The starting design was an 89-residue minibinder whose four helices lay against the strands and loops of its target, a single-stranded DNA-binding protein from Gammaproteobacteria. Every structure and binding outcome described here was computed, not measured.

Target sequence: MWTKLCRVGRDAELRYTASQKAVTNIVLAYDVGFGEQKRTQWIEATLWGKRAESMAQYLTKGKEVLLTGDDVETELYQKQDQSYGVKLKCVAANIEFTSDNSTQQQSNQQQYADQYSYPNQ

Starting design: GLTEAEAEREMRRAEAFFDEHDDAVEAIFDAVANGQSSPEDSELSRLIRRQLRYFQDLMNYLMGRRSYGQMYDELEREEAEEAAARRRQ

Predicted starting complex, target first:
Amino acid sequence: MWTKLCRVGRDAELRYTASQKAVTNIVLAYDVGFGEQKRTQWIEATLWGKRAESMAQYLTKGKEVLLTGDDVETELYQKQDQSYGVKLKCVAANIEFTSDNSTQQQSNQQQYADQYSYPNQ
Amino acid sequence: GLTEAEAEREMRRAEAFFDEHDDAVEAIFDAVANGQSSPEDSELSRLIRRQLRYFQDLMNYLMGRRSYGQMYDELEREEAEEAAARRRQ
């Protein structure tokens, strides 16, 4: 089991089986390194069933997500300059959004009788 | 290699396999969603994972004839455009 913070590389596309089970293949990216030496690592992930159906419309390019997977493989692909890149494949995955609390937290100064209170400074 | 019609047939065959084993497929994805670090390793579970990997390859073959080099080039172009837009703000 491993987990990685990623961004969605392109809008997700949804497909249905004959029995109406939803499946989506998701292209994701994360940065490796820092500064001017930073590079992008690509990863593909699959969602299935209710999660695929409910999440696909929100899995749009640039969205920040937390990817969880149980099996990850490396696969070579040939770049346009004929050198080789490496993509990751995660066949069975789960995805969670990371930014759902940001809009809610902007209104968070109300109504809290709490254990740790710092009224102002 | 594989023609488009053959790949479509193979994909439909894999879909039928998943539908036949629906509960076991759901259990694999549910385990991942619950943070299971070492799901039970049965022969059916291994076969399902192999079929899912094959299905994913078929989907990539039929839907995205685009190489990762082409996708990477496109994404870098878009990131440069976003950076330029931020400079105007």

Binder Phe18, Val25 and Phe29 gathered around target Trp48, while acidic side chains on helices 1 and 2 paired with target Arg15 and Lys21. Helix 3 crossed the strands bearing target Asn25 and Val91, and helix 4 reached target Trp42.

Trial 1 made M11D in helix 1, where the methionine rested against target Arg15. Predicted affinity was essentially unchanged, and the starting design remained the running best. The aspartate formed a salt bridge with that arginine, perhaps worth only as much as the packing it replaced.

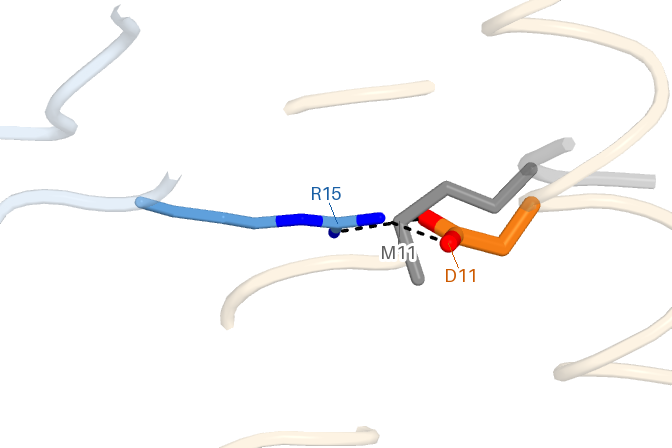
M11D beside target Arg15, with the old side chain in gray, the new one in orange and target residues in blue. Here and below, any dashes link polar atoms that lie close in one sampled model; the text counts only contacts that most of the models share.

Trial 2 combined E15D+Q36E+P39F. Binder Glu15 had paired with target Arg15 and lain against target Thr17; in a binder loop, Gln36 grazed target Met1 and Pro39 had no regular partner. The variant was predicted to bind far more weakly and could not be placed reliably. The shorter acid may have fallen short of the arginine, but either loop mutation could also have been responsible.

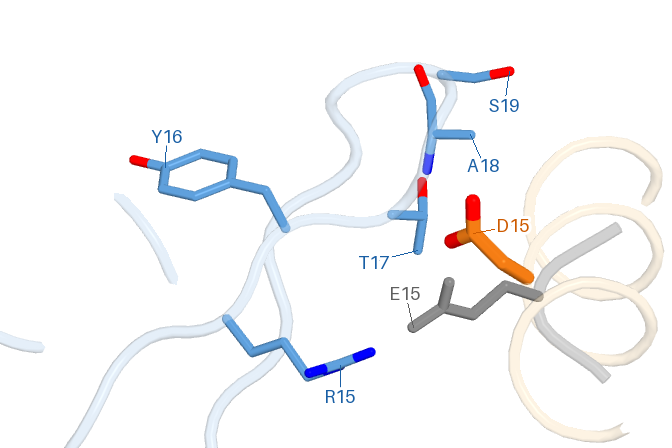
E15D overlaid on the earlier pose, near target Arg15 and Thr17.

Trial 3 tested F29Y in helix 2, whose phenylalanine sat against target Thr46, Leu47, Trp48 and Ala92. Predicted binding held steady, and the mutation was not kept. Tyrosine preserved the packing and added hydrogen bonds to the backbone of target Thr46 and Val91. These may merely have repaid the cost of removing water from its hydroxyl.

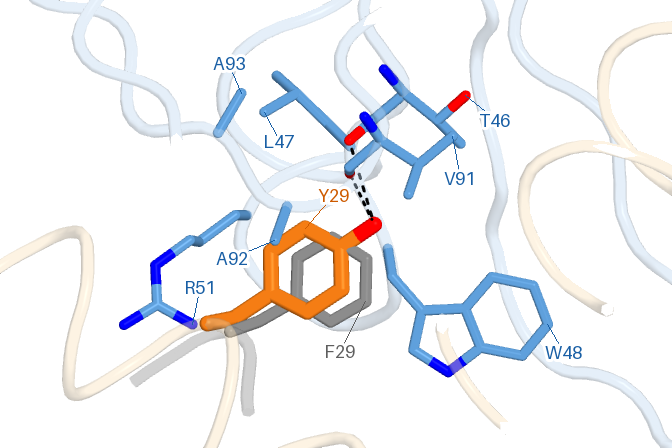
F29Y among target Thr46, Trp48, Val91 and Ala92.

Trial 4, A33H+S37F+D73Q, altered binder residues that only brushed target Asn94, Met1 and Gln80, respectively. Predicted affinity fell sharply, and no dependable complex emerged. The bulkier histidine or phenylalanine may have lacked room, although the mutations were not tested separately.

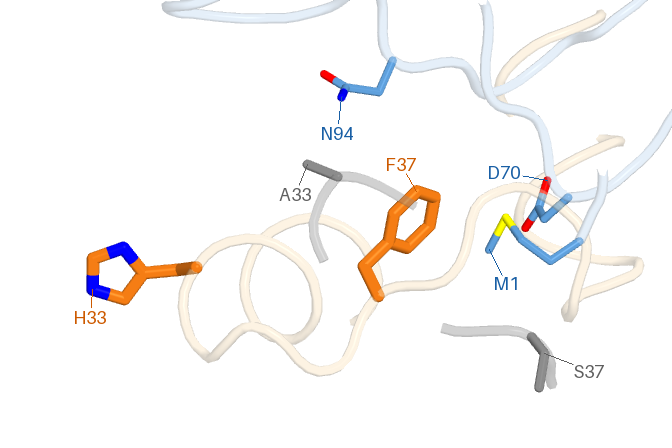
A33H and S37F overlaid on the earlier pose, with target Met1, Asp70 and Asn94.

In trial 5, E78A removed a helix 4 glutamate that lay along target Lys61 and formed a salt bridge with it. The variant was predicted to bind about as tightly and was set aside. Alanine made no lasting contact, which suggested that the ion pair had contributed little.

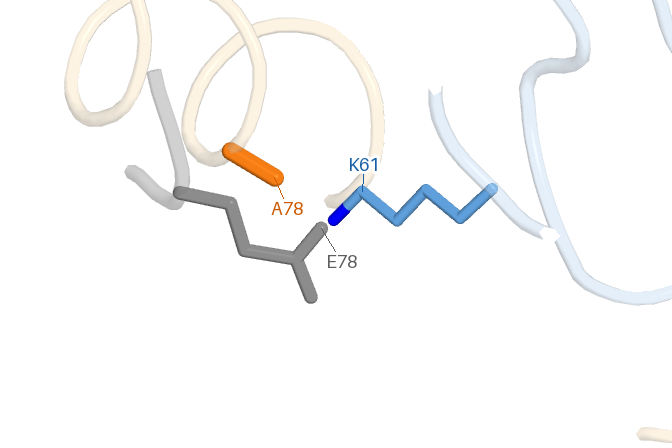
E78A beside target Lys61.

Trial 6 introduced M63S+Y72W, where the methionine had touched target Glu13 and the tyrosine target Trp42. Predicted affinity stayed level, so neither mutation was retained. The serine nearly lost contact, whereas the tryptophan spread over target Val27, Trp42, Glu44, Tyr77 and Lys87. Some helix 2 packing also disappeared, so gains and losses may have cancelled.

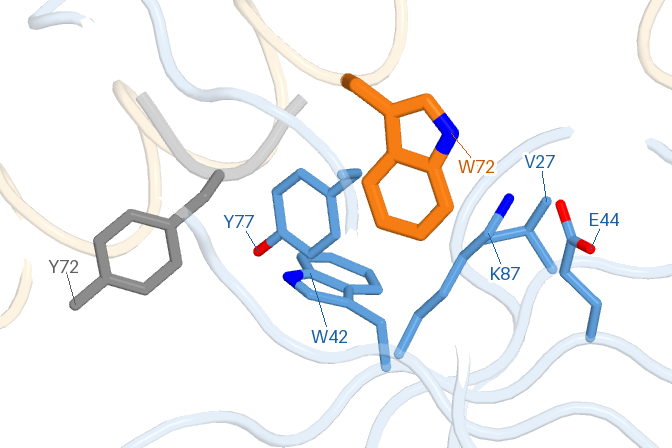
Y72W near target Val27, Trp42 and Tyr77, with the old binder overlaid on the new pose.

Trial 7 paired R53E+G69R. Binder Arg53 had formed a salt bridge with target Glu73 and leaned on target Val91, while binder Gly69 skimmed target Tyr77, Lys79 and Gln80. The pair was predicted to impair binding severely, leaving the binder's position uncertain. Repulsion between the new glutamate and target Glu73 was one plausible cause, and crowding by the new arginine another.

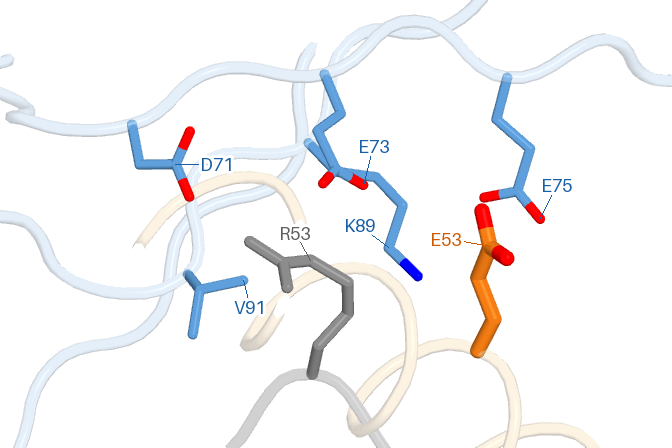
R53E overlaid on the earlier pose, near target Glu73, Lys89 and Val91.

Trial 8 made E26P+Q56R+E78R. The two glutamates had paired with target Lys21 and Lys61, and the glutamine had hydrogen-bonded to target Asn25 and Thr46. Predicted affinity fell steeply, with no trustworthy arrangement to inspect. Proline, which lacks a backbone amide hydrogen, could have disrupted helix 2, and both arginines would have brought positive charge near target lysines.

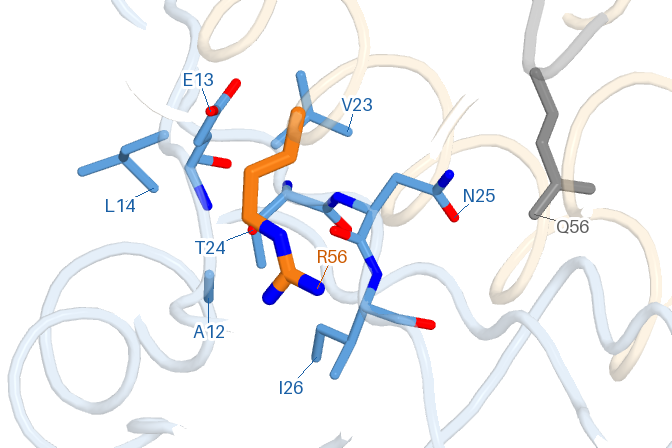
Q56R overlaid on the earlier pose, with target Glu13, Val23 and Asn25.

Trial 9, F29L, replaced the ring lying against target Thr46, Leu47, Trp48 and Ala92. This variant was predicted to bind more weakly and had no well-defined placement. Leucine is hydrophobic but smaller and not flat, so the contrast with tyrosine suggested that this site favored an aromatic ring.

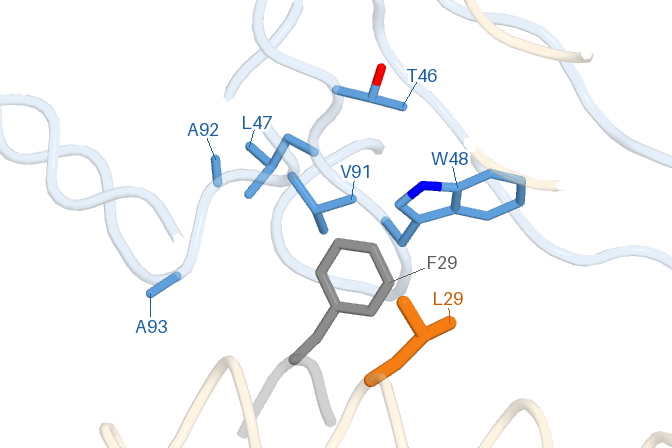
F29L among target Thr46, Leu47, Trp48 and Ala92.

Trial 10 tried F29L+G35I+L52V. Besides the same ring, it changed a loop glycine that grazed target Met1 and a helix 3 leucine resting on target Val91. Predicted affinity fell, and the complex was again uncertain. Loss of the ring could have sufficed to explain this, and the accompanying mutations did not rescue it.

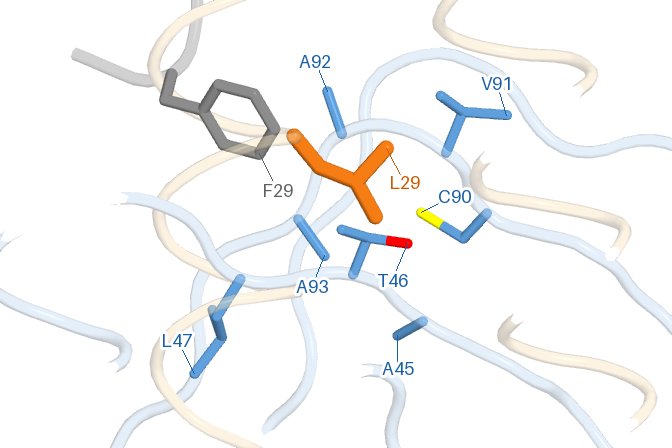
F29L overlaid on the earlier pose, near target Thr46, Val91 and Ala92.

Trial 11 applied R49K+E79N, still to the starting design. The arginine had formed a salt bridge with target Asp70, and the glutamate with target Arg7. The pair was predicted to improve binding and became the running best. Binder Lys49 paired instead with target Asp71 and lay against target Val91, while binder Asn79 only brushed the surface around target Trp42. Elsewhere, the backbone of binder Ser38 bonded to target Asp70, and binder Glu8 paired with target Arg15. This rearrangement may have supplied the gain, but neither mutation could be credited alone.

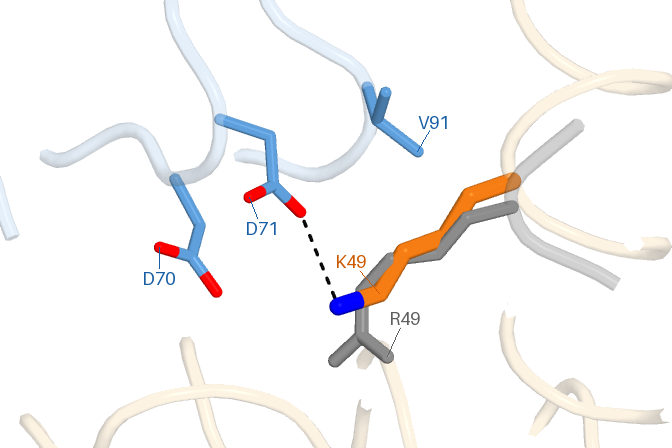
R49K with target Asp70, Asp71 and Val91.

In trial 12, E15R reversed the charge of the glutamate that engaged target Arg15 and Thr17. Predicted affinity fell far below that of the running best, and the binder found no reliable seat. Attraction to target Arg15 had probably become repulsion. Unlike the combination in trial 2, this single mutation showed that the position itself was sensitive.

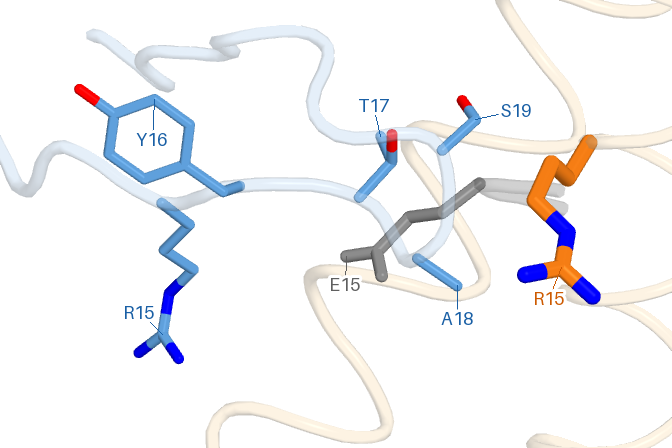
E15R near target Arg15, Thr17 and Ser19.

Trial 13 made D57T in helix 3, where the aspartate paired with target Lys89 but also sat close to the like charge of target Glu75. Predicted binding hardly moved, and the running best stood. Threonine hydrogen-bonded to the same lysine, so relief from repulsion may have balanced the lost salt bridge.

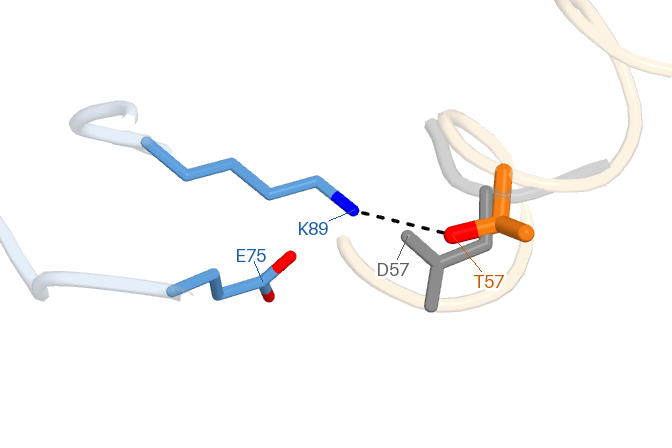
D57T with target Glu75 and Lys89.

Trial 14 brought F29L into the running best, again replacing the ring that met target Thr46, Leu47, Trp48 and Ala92. The mutation was predicted to impair binding. Of those partners, leucine kept only the tryptophan, and binder Glu8, Met11 and Glu15 lost contacts with target Arg15. The ring therefore seemed both to fill its own site and to help position helix 1.

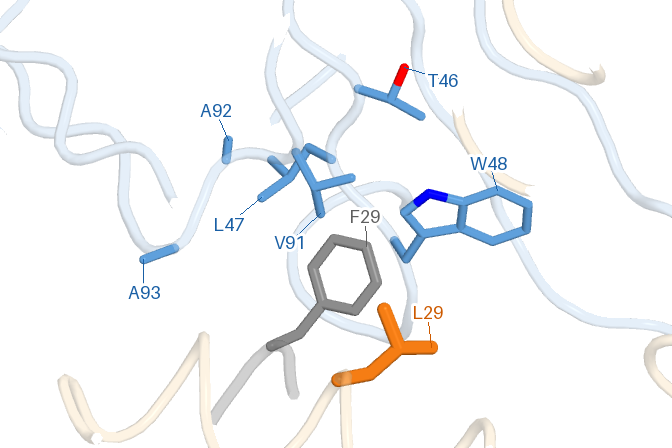
F29L beside target Thr46, Trp48 and Ala92.

Trial 15 tested L62Y at a helix 3 leucine with no consistent target contact. Predicted affinity rose, and the mutation joined R49K+E79N in the running best. The tyrosine only grazed target Arg15, although a salt bridge appeared elsewhere between binder Asp30 and target Arg51. The contacts did not clearly explain the gain.

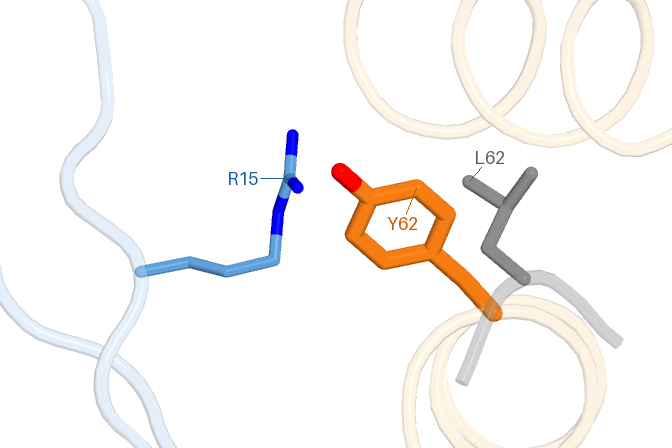
L62Y beside target Arg15.

Trial 16 combined E26D+L52F+N79F. In the running best, the glutamate paired with target Lys21, the leucine touched target Val91, and the asparagine now hydrogen-bonded to target Arg7 and Thr40. The variant was predicted to bind more tightly, and all three mutations were carried forward. Binder Asp26 kept the salt bridge and added a hydrogen bond to target Trp48. Binder Phe52 extended across target Thr46, Trp48 and Val91, while binder Phe79 covered target Arg7, Gly9, Ala29, Trp42 and Lys61. Fuller packing around both target tryptophans was a likely reason, though each mutation's share remained unknown.

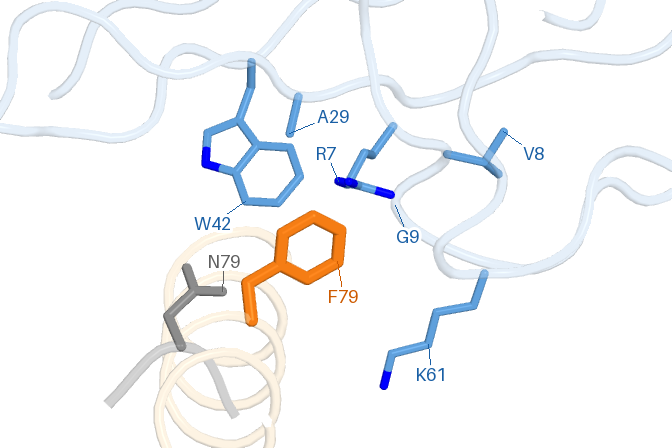
N79F among target Arg7, Ala29, Trp42 and Lys61, with the old binder overlaid on the new pose.

Trial 17, G64T, changed a loop glycine that had no steady partner on the target. Predicted affinity was much the same, and the mutation was dropped. Threonine made only glancing contact with target Arg10, apparently too little to matter.

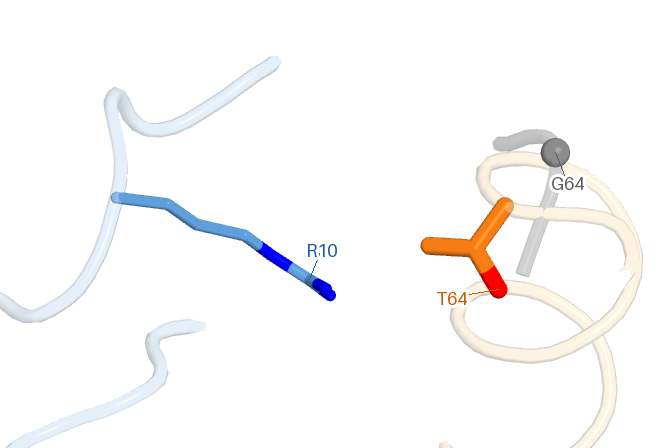
G64T beside target Arg10.

Trial 18 made Q56M+E76D. The glutamine had lain against target Asn25 and Lys89 and bonded to target Thr46 and the Cys90 backbone, while the glutamate had both packed against and bonded to target Trp42. Predicted binding was comparable, so the running best was kept. Methionine settled against target Asn25, Glu44, Ala45 and Lys89, and aspartate retained the hydrogen bond to the tryptophan. Added packing may have compensated for the glutamine's lost hydrogen bonds.

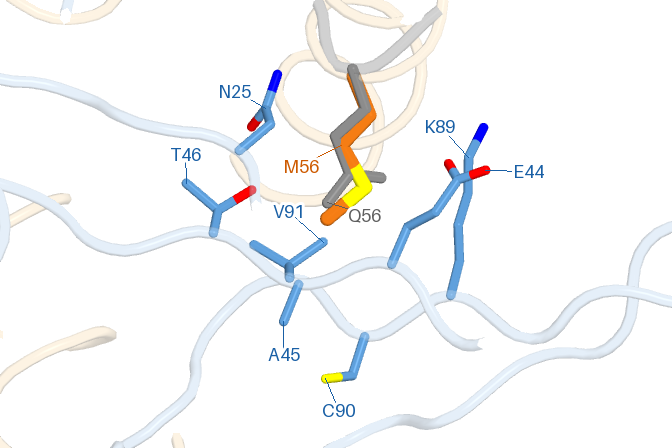
Q56M among target Asn25, Glu44, Ala45 and Lys89.

The overall best was the design from trial 16. It differed from the start by E26D+R49K+L52F+L62Y+E79F and was predicted to bind far more tightly, with a confidently modelled interface.

Final design: GLTEAEAEREMRRAEAFFDEHDDAVDAIFDAVANGQSSPEDSELSRLIKRQFRYFQDLMNYYMGRRSYGQMYDELEREFAEEAAARRRQ

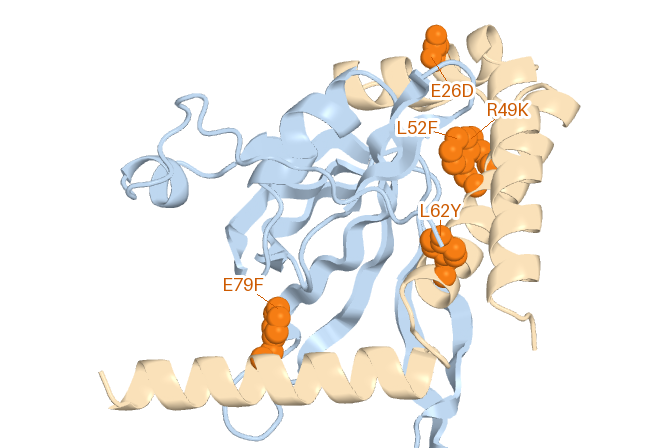
The whole final complex, with the target in pale blue, the binder in pale orange and side chains that differ from the start as orange spheres.

Taken together, the predictions favored aromatic packing around the target's Trp48 and Trp42. The clearest case was binder position 29, where phenylalanine or tyrosine served and leucine did not. Phenylalanines at binder positions 52 and 79 were favored as a group with aspartate at 26, and tyrosine at 62 helped for unclear reasons. Around these rings, the predictions favored complementary charges: binder Glu15 facing target Arg15, an acid at binder position 26 facing target Lys21 and, on evidence from combined mutations only, binder Lys49 and Arg53 facing target Asp71 and Glu73.

Binder positions 11, 57, 64 and 78 tolerated the substitutions tried, and an added hydrogen bond or salt bridge did not by itself guarantee higher predicted affinity. The predictions argued against losing the ring at binder position 29 or placing a positive charge at 15. More tentatively, they disfavored an acid at 53, proline within helix 2 and bulky side chains at 33 and 37.